Nanobody variants against a grapevine ADP-ribosyl cyclase

A tryptophan sits on a strand of our target, the ADP-ribosyl cyclase/cyclic ADP-ribose hydrolase from Vitis. It belongs to a largely hydrophobic site built from strands and loops, with an aspartate and an arginine adding charge. We follow a ranked series of nanobody variants against this surface. Every structure here is a prediction, and every binding outcome is inferred from those structures without any measurement.

Target sequence: MAFANPQSQRASSSSSSSSISIRGWNYDVFLSFMGMMKSYQEEKRLQQNFQKAIEESRICLIILSENYARSRRCLEELTKIMDCREQIGKLVFPIFYHVEPLHVREQIRSFGEALADHERNADHEEGRRKIEKRRATLTMVAGITGWWLKNR

Starting nanobody: EVQLVESGGGVVQPGGSLRLSCAASGFNISKFLMYWYRQAAGIERELIASILPGGGTSYVDSVKGRFTISRDNSENTMYLQMNSLRAEDTGLYYCAAIDLARVTEDLRRYWGQGTLVTVSS

A model of the two together, with the target as the first chain:
């Protein structure tokens, strides 16, 4: 795989502003999300080593939707993103997608339910440490200046 | 159609100042994540400053305290005020925008053609 430099960004512009293909342009951006977003499904399926993709991205967008915390992969992605932010100063933007930031900060409503389900289904001692780490990570991400997309 | 047009680049001596403009059309900039990045010859692109729909700003350490990102919603224009310029700030400066309301459908990142900043004595 020869992805040396995304300087092809100028070549992918068809006007003074153009839409960005995930293939050619998302080397700068990592998207952490839950759900079947058709335009992103193929890219997410192909990204088996998400830790490396997170490390190599300049911007991480975290789509904190109602179902986000139900996905263990999303929570693993979140942990890695927040670790990279602390270690190398990566730019991280949480998007509170039809979810109040307080629900994420305090792990209540859908976030509380998802974490309770994970705790119920986990090995007791190791699962408890994972849940505590996930709660702390959610509180941390809710403290980052982000954008709240309210109801439509 | 979304369009972004940068202007304000030029040649300036070290320690000088420039103000870059990013004029937008086809959308209301107050609803987008807007940011600046730069690219020097032979170097990877560097995101340098961003401004959120709610007005929150972020900077990378290399420009913090020297550069200020801002917006004027009535003119639908984003700005980058660059002070205390150094030779290492030389490069092509691009503005970019991400539509956060559509990010779950199709991530669209828009950017302009760039404006050249040269810091030299």
């Amino acid at each position: 795989m020869a992805f040396a430099n995304p300087q092809s960004q100028r070549a992918s512009s068809s006007s003074s502003s153009s839409s960005i293909s995930i293939r050619g342009w998302n080397y700068d951006v990592f998207l952490s999300f839950m759900g079947m977003m058709k335009s992103y499904q193929e890219e997410k399926r192909l990204q088996q080593n998400f830790q490396k993709a997170i490390e190599e991205s300049r911007i991480c967008l975290i789509i904190l939707s109602e179902n986000y915390a139900r996905s263990r992969r999303c929570l693993e992605e979140l942990t890695k993103i927040m670790d990279c932010r602390e270690q190398i100063g990566k730019l991280v933007f949480p998007i509170f997608y039809h979810v109040e930031p307080l629900h994420v900060r305090e792990q209540i409503r859908s976030f509380g339910e998802a974490l309770a389900d994970h705790e119920r289904n986990a090995d007791h001692e190791e699962g408890r440490r994972k849940i505590e780490k996930r709660r702390a990570t959610l509180t941390m991400v809710a403290g980052i200046t982000g954008w709240w997309l309210k109801n439509r | 159609e979304v369009q972004l047009v940068e202007s304000g680049g030029g040649v300036v001596q070290p320690g000088g100042s420039l103000r870059l403009s990013c004029a937008a059309s086809g959308f209301n900039i107050s609803k987008f994540l807007m940011y600046w990045y730069r690219q020097a010859a032979g170097i990877e692109r560097e995101l340098i400053a961003s401004i959120l729909p709610g007005g929150g700003t972020s900077y990378v350490d290399s420009v913090k305290g020297r550069f200020t990102i801002s917006r004027d919603n009535s003119e639908n224009t984003m700005y980058l005020q660059m002070n205390s310029l150094r030779a290492e700030d030389t490069g092509l400066y691009y503005c970019a925008a991400i539509d956060l309301a559509r990010v779950t459908e199709d991530l669209r990142r828009y950017w302009g053609q760039g404006t050249l900043v040269t810091v030299s004595s």

Numbering runs sequentially along each chain rather than by an antibody scheme. At the start, the binder's CDR2 meets that tryptophan, target W147, its framework reaches target R58, and its CDR3 stretches from target D28 to Y97. Each trial mutates the parent sequence, meaning the best design so far, and is compared with it.

Trial 1. L33R and S58M, written L33→R + S58→M, give a much lower predicted affinity. In the parent sequence, L33 of CDR1 rests against target F93, which S58 of CDR2 only grazes. The variant cannot be placed reliably on the target. A charge beside that aromatic ring may be costly, but the two mutations are not separated.

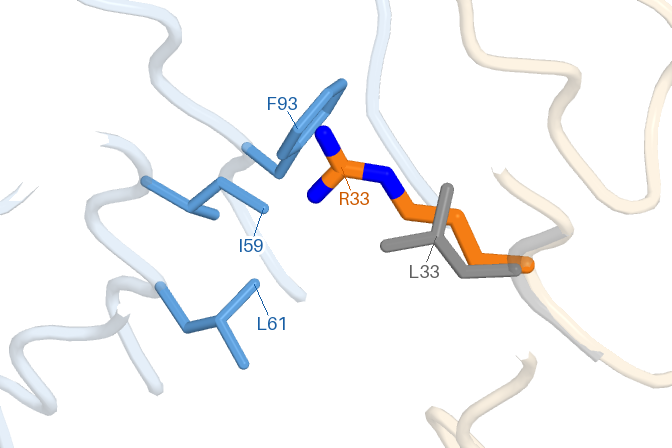
L33→R, with the variant laid onto the earlier pose, shows the old side chain in gray, the new one in orange, and target I59, L61 and F93 in blue. Only one of the repeated predictions is pictured each time, with dashes for its possible hydrogen bonds; some don't hold up in repeat predictions, and the text doesn't count them.

Trial 2. R109→I is predicted to diminish binding. This CDR3 arginine lies against target I20 and forms a salt bridge with target D28. Isoleucine offers hydrocarbon but no charge, so the missing bridge is a plausible cause, although the variant's pose is too uncertain to read.

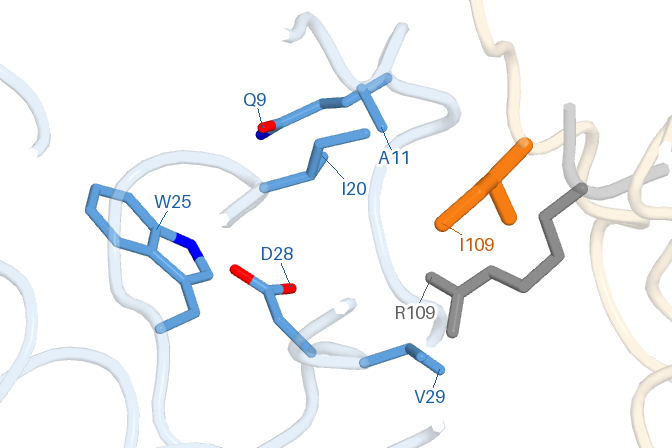
R109→I is shown with target I20, W25, D28 and V29.

Trial 3. With R109→V, predicted affinity is lower. Again no dependable pose emerges. Valine, like isoleucine, is branched and uncharged, which suggests that hydrophobicity cannot replace the arginine's reach toward target D28.

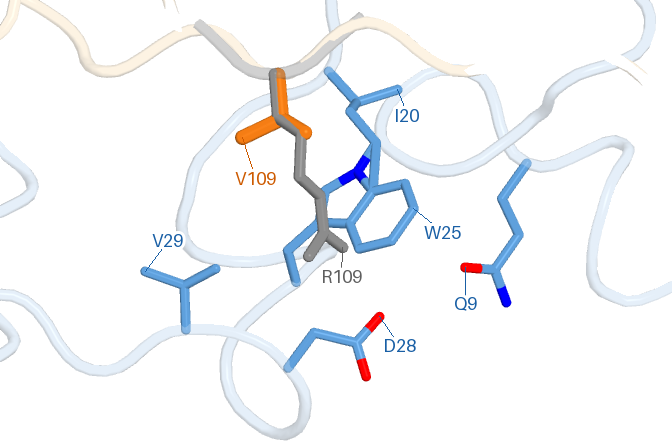
R109→V appears near target Q9, I20 and D28.

Trial 4. K31→G + P53→W is predicted to boost binding. In CDR1, glycine gives up the lysine's faint contact with target W147, while in CDR2, tryptophan meets that ring as proline does. The pose shifts: binder L107 gains target V29 and binder W111 gains target P6, while binder R45 loses its salt bridge and T104 its hydrogen bond. Neither mutation can take sole credit, and both enter the parent sequence.

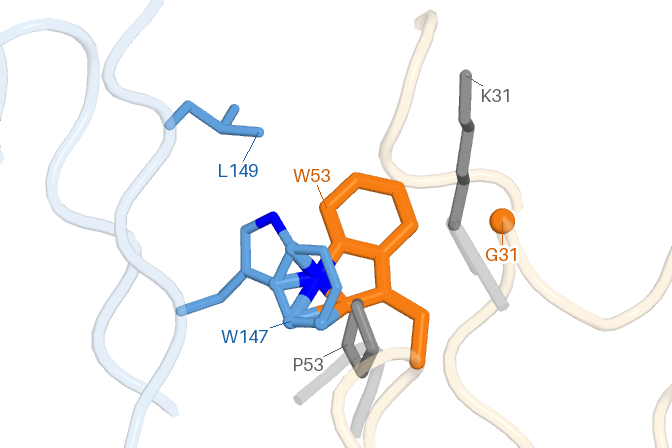
K31→G + P53→W is shown with target W147 and L149.

Trial 5. For W53→P + T104→L, predicted affinity is much higher. The restored proline still touches target W147. In CDR3, T104 contacts target M36, M37 and Y97, whereas leucine, in a shifted pose, nestles among target F33, I63 and Y97. That hydrophobic cluster probably suits leucine better than a hydroxyl-bearing threonine, though this trial changes two things. Both carry forward, along with G31.

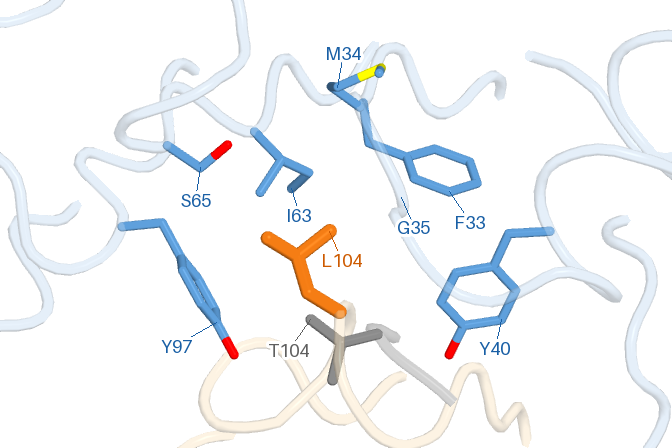
T104→L sits among target F33, Y40, I63 and Y97.

Trial 6. L52→F raises predicted affinity. The CDR2 leucine reaches only target F93, while phenylalanine spans target I59, L91 and F93. As the pose adjusts, binder P53 also meets F93, and binder L47 leaves I59. The broad ring seems to cover this hydrophobic patch more fully, and F52 joins the parent sequence.

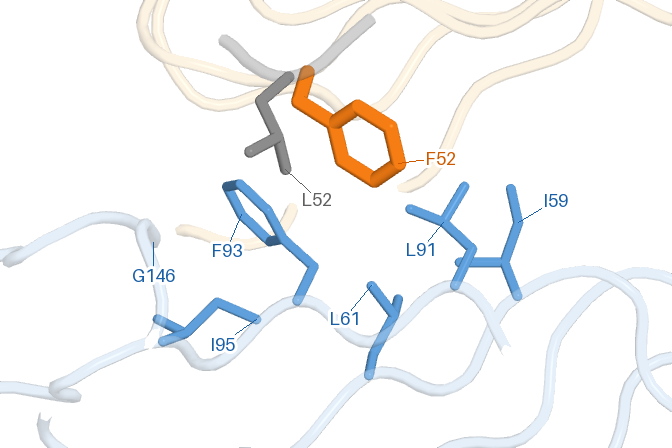
L52→F is drawn beside target I59, L91 and F93.

Trial 7. Y35→F + L104→F is predicted to diminish binding sharply. Either ring at CDR1 position 35 touches target V29. F104 keeps the leucine's partners and adds target M34, G35 and S65, but the binder moves, and its V103 and D106 lose backbone hydrogen bonds to target Y40. The larger ring may displace CDR3, though removing the Y35 hydroxyl could also matter.

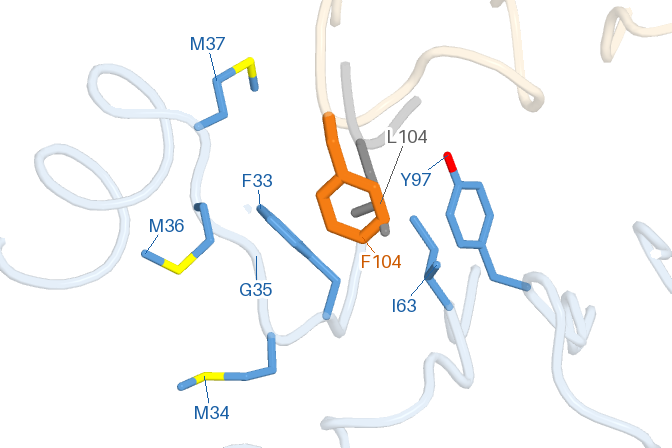
L104→F is shown with target F33, M34, G35, I63 and Y97.

Trial 8. Predicted affinity is far lower with I98→V + R109→S. In CDR3, I98 lies against target F3 and V29, whereas valine merely brushes target L61. Binder R109 now contacts target F3, hydrogen-bonds to the backbone of target A4 and pairs with target D28; serine holds no lasting contact. Both shorter side chains give up partners in a shifted pose, so either could contribute.

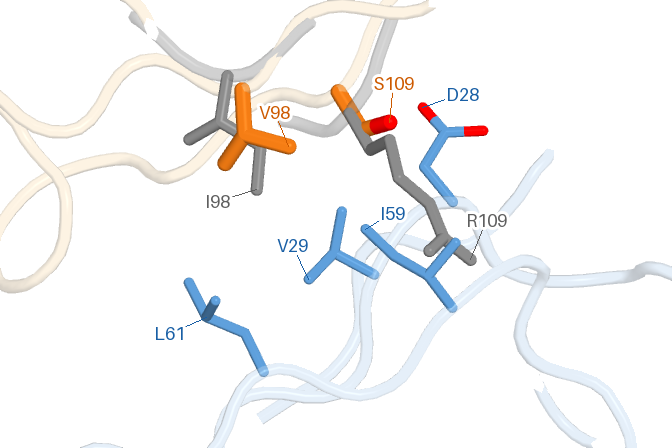
I98→V + R109→S, with the old binder laid onto the new pose, appears with target D28, V29, I59 and L61.

Trial 9. V103→L lowers predicted affinity. This CDR3 valine touches target I63 and Y97 and makes a backbone hydrogen bond to target Y40. Leucine keeps I63 and reaches target L31, but lacks the Y97 contact and the hydrogen bond. The extra length may keep the loop's backbone from settling against the target.

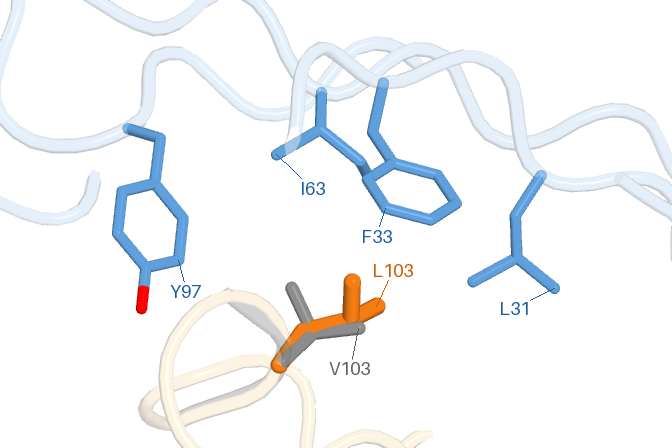
V103→L lies among target L31, F33, I63 and Y97.

Trial 10. L107→H leaves predicted affinity about the same. The CDR3 leucine contacts target M1, F3, L31, F33 and Y40, while histidine retains only F33, and the loop's backbone hydrogen bonds to Y40 disappear. In the new pose, binder Y37 and R45 meet target W25, and binder R109 bonds to the backbone of target N26. These gains may offset the losses. The parent sequence keeps leucine.

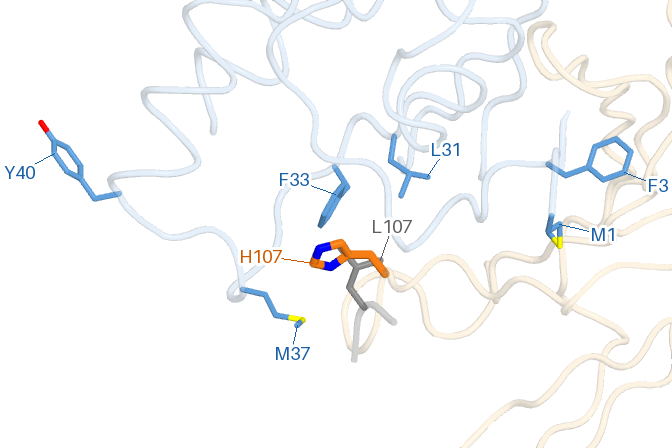
L107→H is drawn with target M1, F3, L31, F33 and Y40.

Trial 11. A101→E + R109→V is predicted to diminish binding greatly. At CDR3 position 101, glutamate keeps alanine's contacts with target W147 and L149 but lacks its backbone hydrogen bond to target Y97. The pose shifts, and V109 only skims target Q9, abandoning the arginine's partners. Since R109→V alone is unfavorable in trial 3, it is the likelier cause.

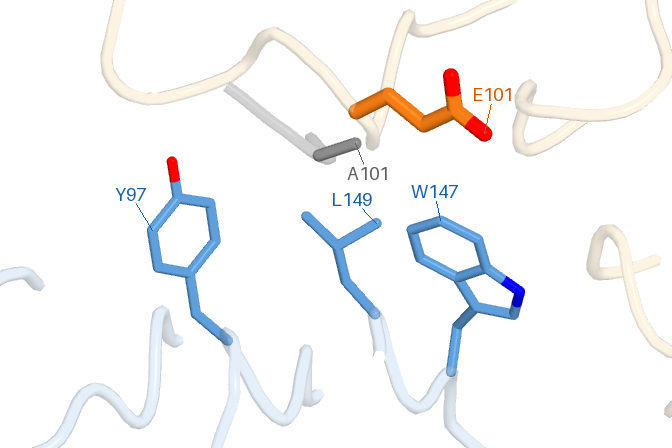
A101→E is shown beside target Y97, W147 and L149.

Trial 12. With P53→L + R109→K, predicted affinity is much lower. Binder P53 ordinarily rests on target F93 and W147, and binder R109 pairs with target D28, but this variant has no trustworthy pose to compare. Lysine preserves charge without arginine's hydrogen-bonding geometry, and leucine removes proline's backbone constraint. We cannot tell which matters more.

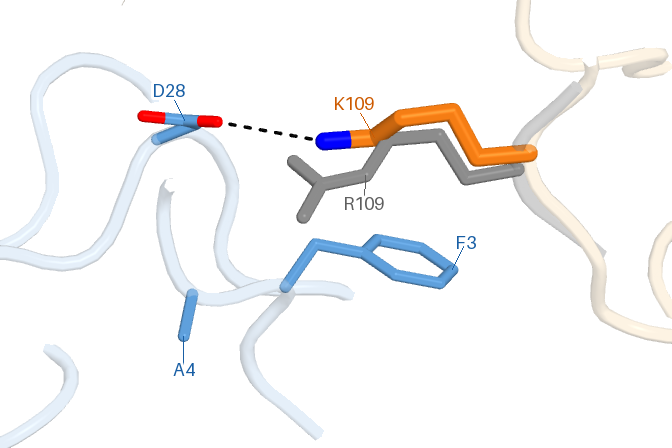
R109→K appears with target F3, A4 and D28.

Trial 13. A101→E alone leaves predicted affinity essentially unchanged. Like alanine, glutamate touches target W147 and L149 and makes the backbone hydrogen bond to target Y97, although binder V103 loses its bond to target Y40. This tolerance points further toward R109→V as the problem in trial 11. Alanine stays in the parent sequence.

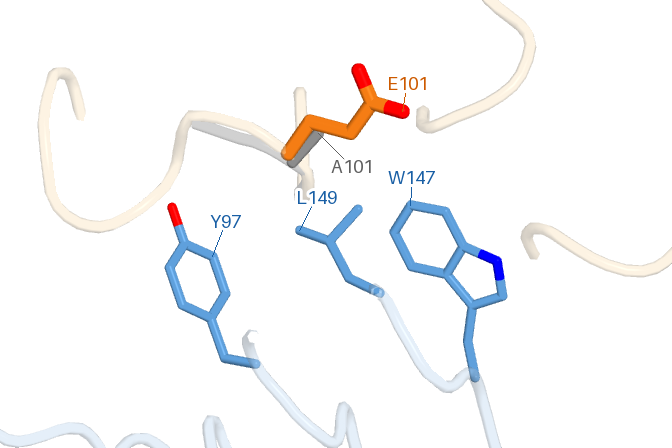
A101→E is drawn against target Y97, W147 and L149.

Trial 14. G31→M + L33→I makes predicted affinity far lower. Methionine engages target W147 and L149, where glycine hardly reaches W147, and isoleucine keeps leucine's contact with target L61. These local contacts do not explain the drop. The shifted pose might, since binder Y35, Y37 and F52 lose their packing with target V29, D28 and L91, respectively.

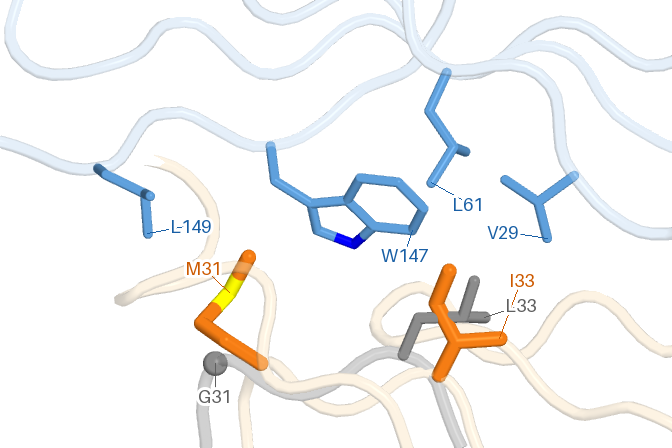
G31→M + L33→I is shown with target V29, L61, W147 and L149.

Trial 15. S50→E + R108→M is predicted to diminish binding markedly. In CDR2, glutamate trades serine's glancing contact with target I59 for a salt bridge to target R58. In CDR3, methionine meets target S19, where arginine only grazes target F3. Yet the binder shifts, its A101 leaves target W147, and its V103 and D106 lose their bonds to target Y40. The new contacts apparently fail to repay those losses.

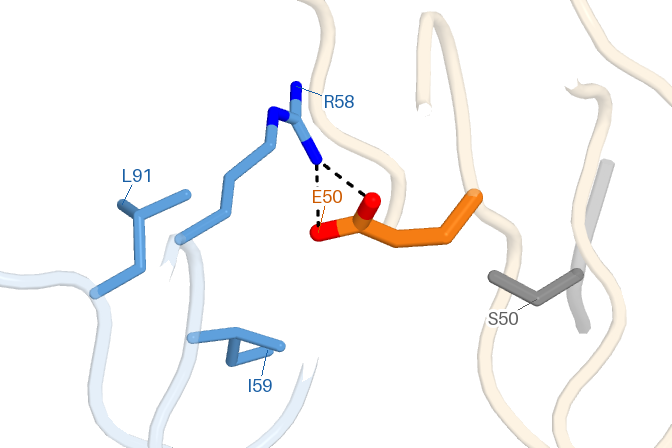
S50→E appears near target R58, I59 and L91.

Trial 16. For L104→T, predicted affinity is much lower. Threonine contacts target M36 and Y97 but lets go of target F33 and I63, and as the pose moves, binder L33 and Y35 lose target L61 and V29. This reversal isolates position 104 and supports leucine as a major contributor in trial 5.

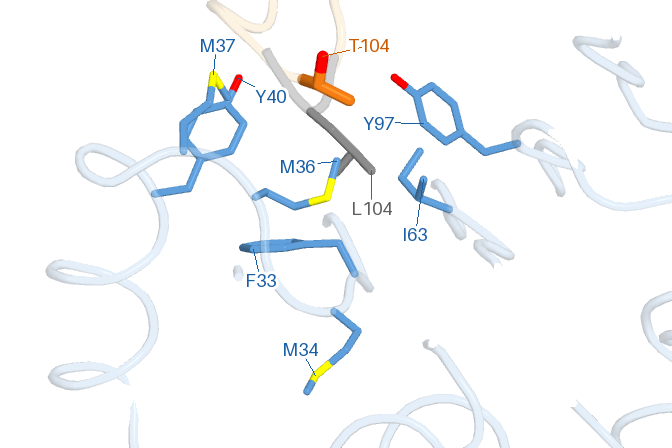
L104→T is shown among target F33, M36, I63 and Y97.

The best design overall is the one from trial 6. It differs from the start by K31→G + L52→F + T104→L, its predicted affinity is much higher, and its interface is modelled with confidence.

Final nanobody: EVQLVESGGGVVQPGGSLRLSCAASGFNISGFLMYWYRQAAGIERELIASIFPGGGTSYVDSVKGRFTISRDNSENTMYLQMNSLRAEDTGLYYCAAIDLARVLEDLRRYWGQGTLVTVSS

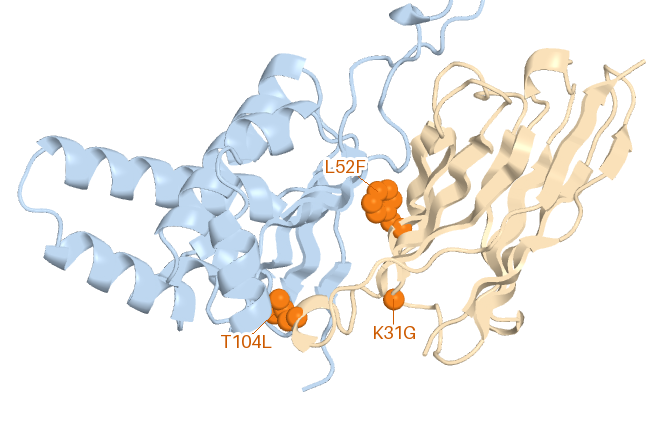
The whole final complex shows the target in pale blue and the binder in pale orange, with side chains that differ from the start as orange spheres.

So what does this target want from a binder? The predictions favor hydrophobic side chains of well-matched size: leucine at binder position 104 for target F33, I63 and Y97, a compact valine at 103, and phenylalanine at 52 across target I59, L91 and F93. They also favor arginine at binder position 109, facing target D28, since every variant replacing it fares worse.

Around these, the best model has binder P53, L100 and A101 against target W147, and CDR3 backbone hydrogen bonds to target Y40. Binder position 101 tolerates glutamate and 107 tolerates histidine, while the contribution of G31 is never isolated.

The predictions argue against threonine at binder position 104, leucine at 103, and branched hydrophobic residues at 109. More tentatively, because the evidence comes from paired mutations, they disfavor charge at 33 or 50 and an aromatic ring at 104. Above all, they favor judging a new contact together with what the rest of the interface gives up to make it.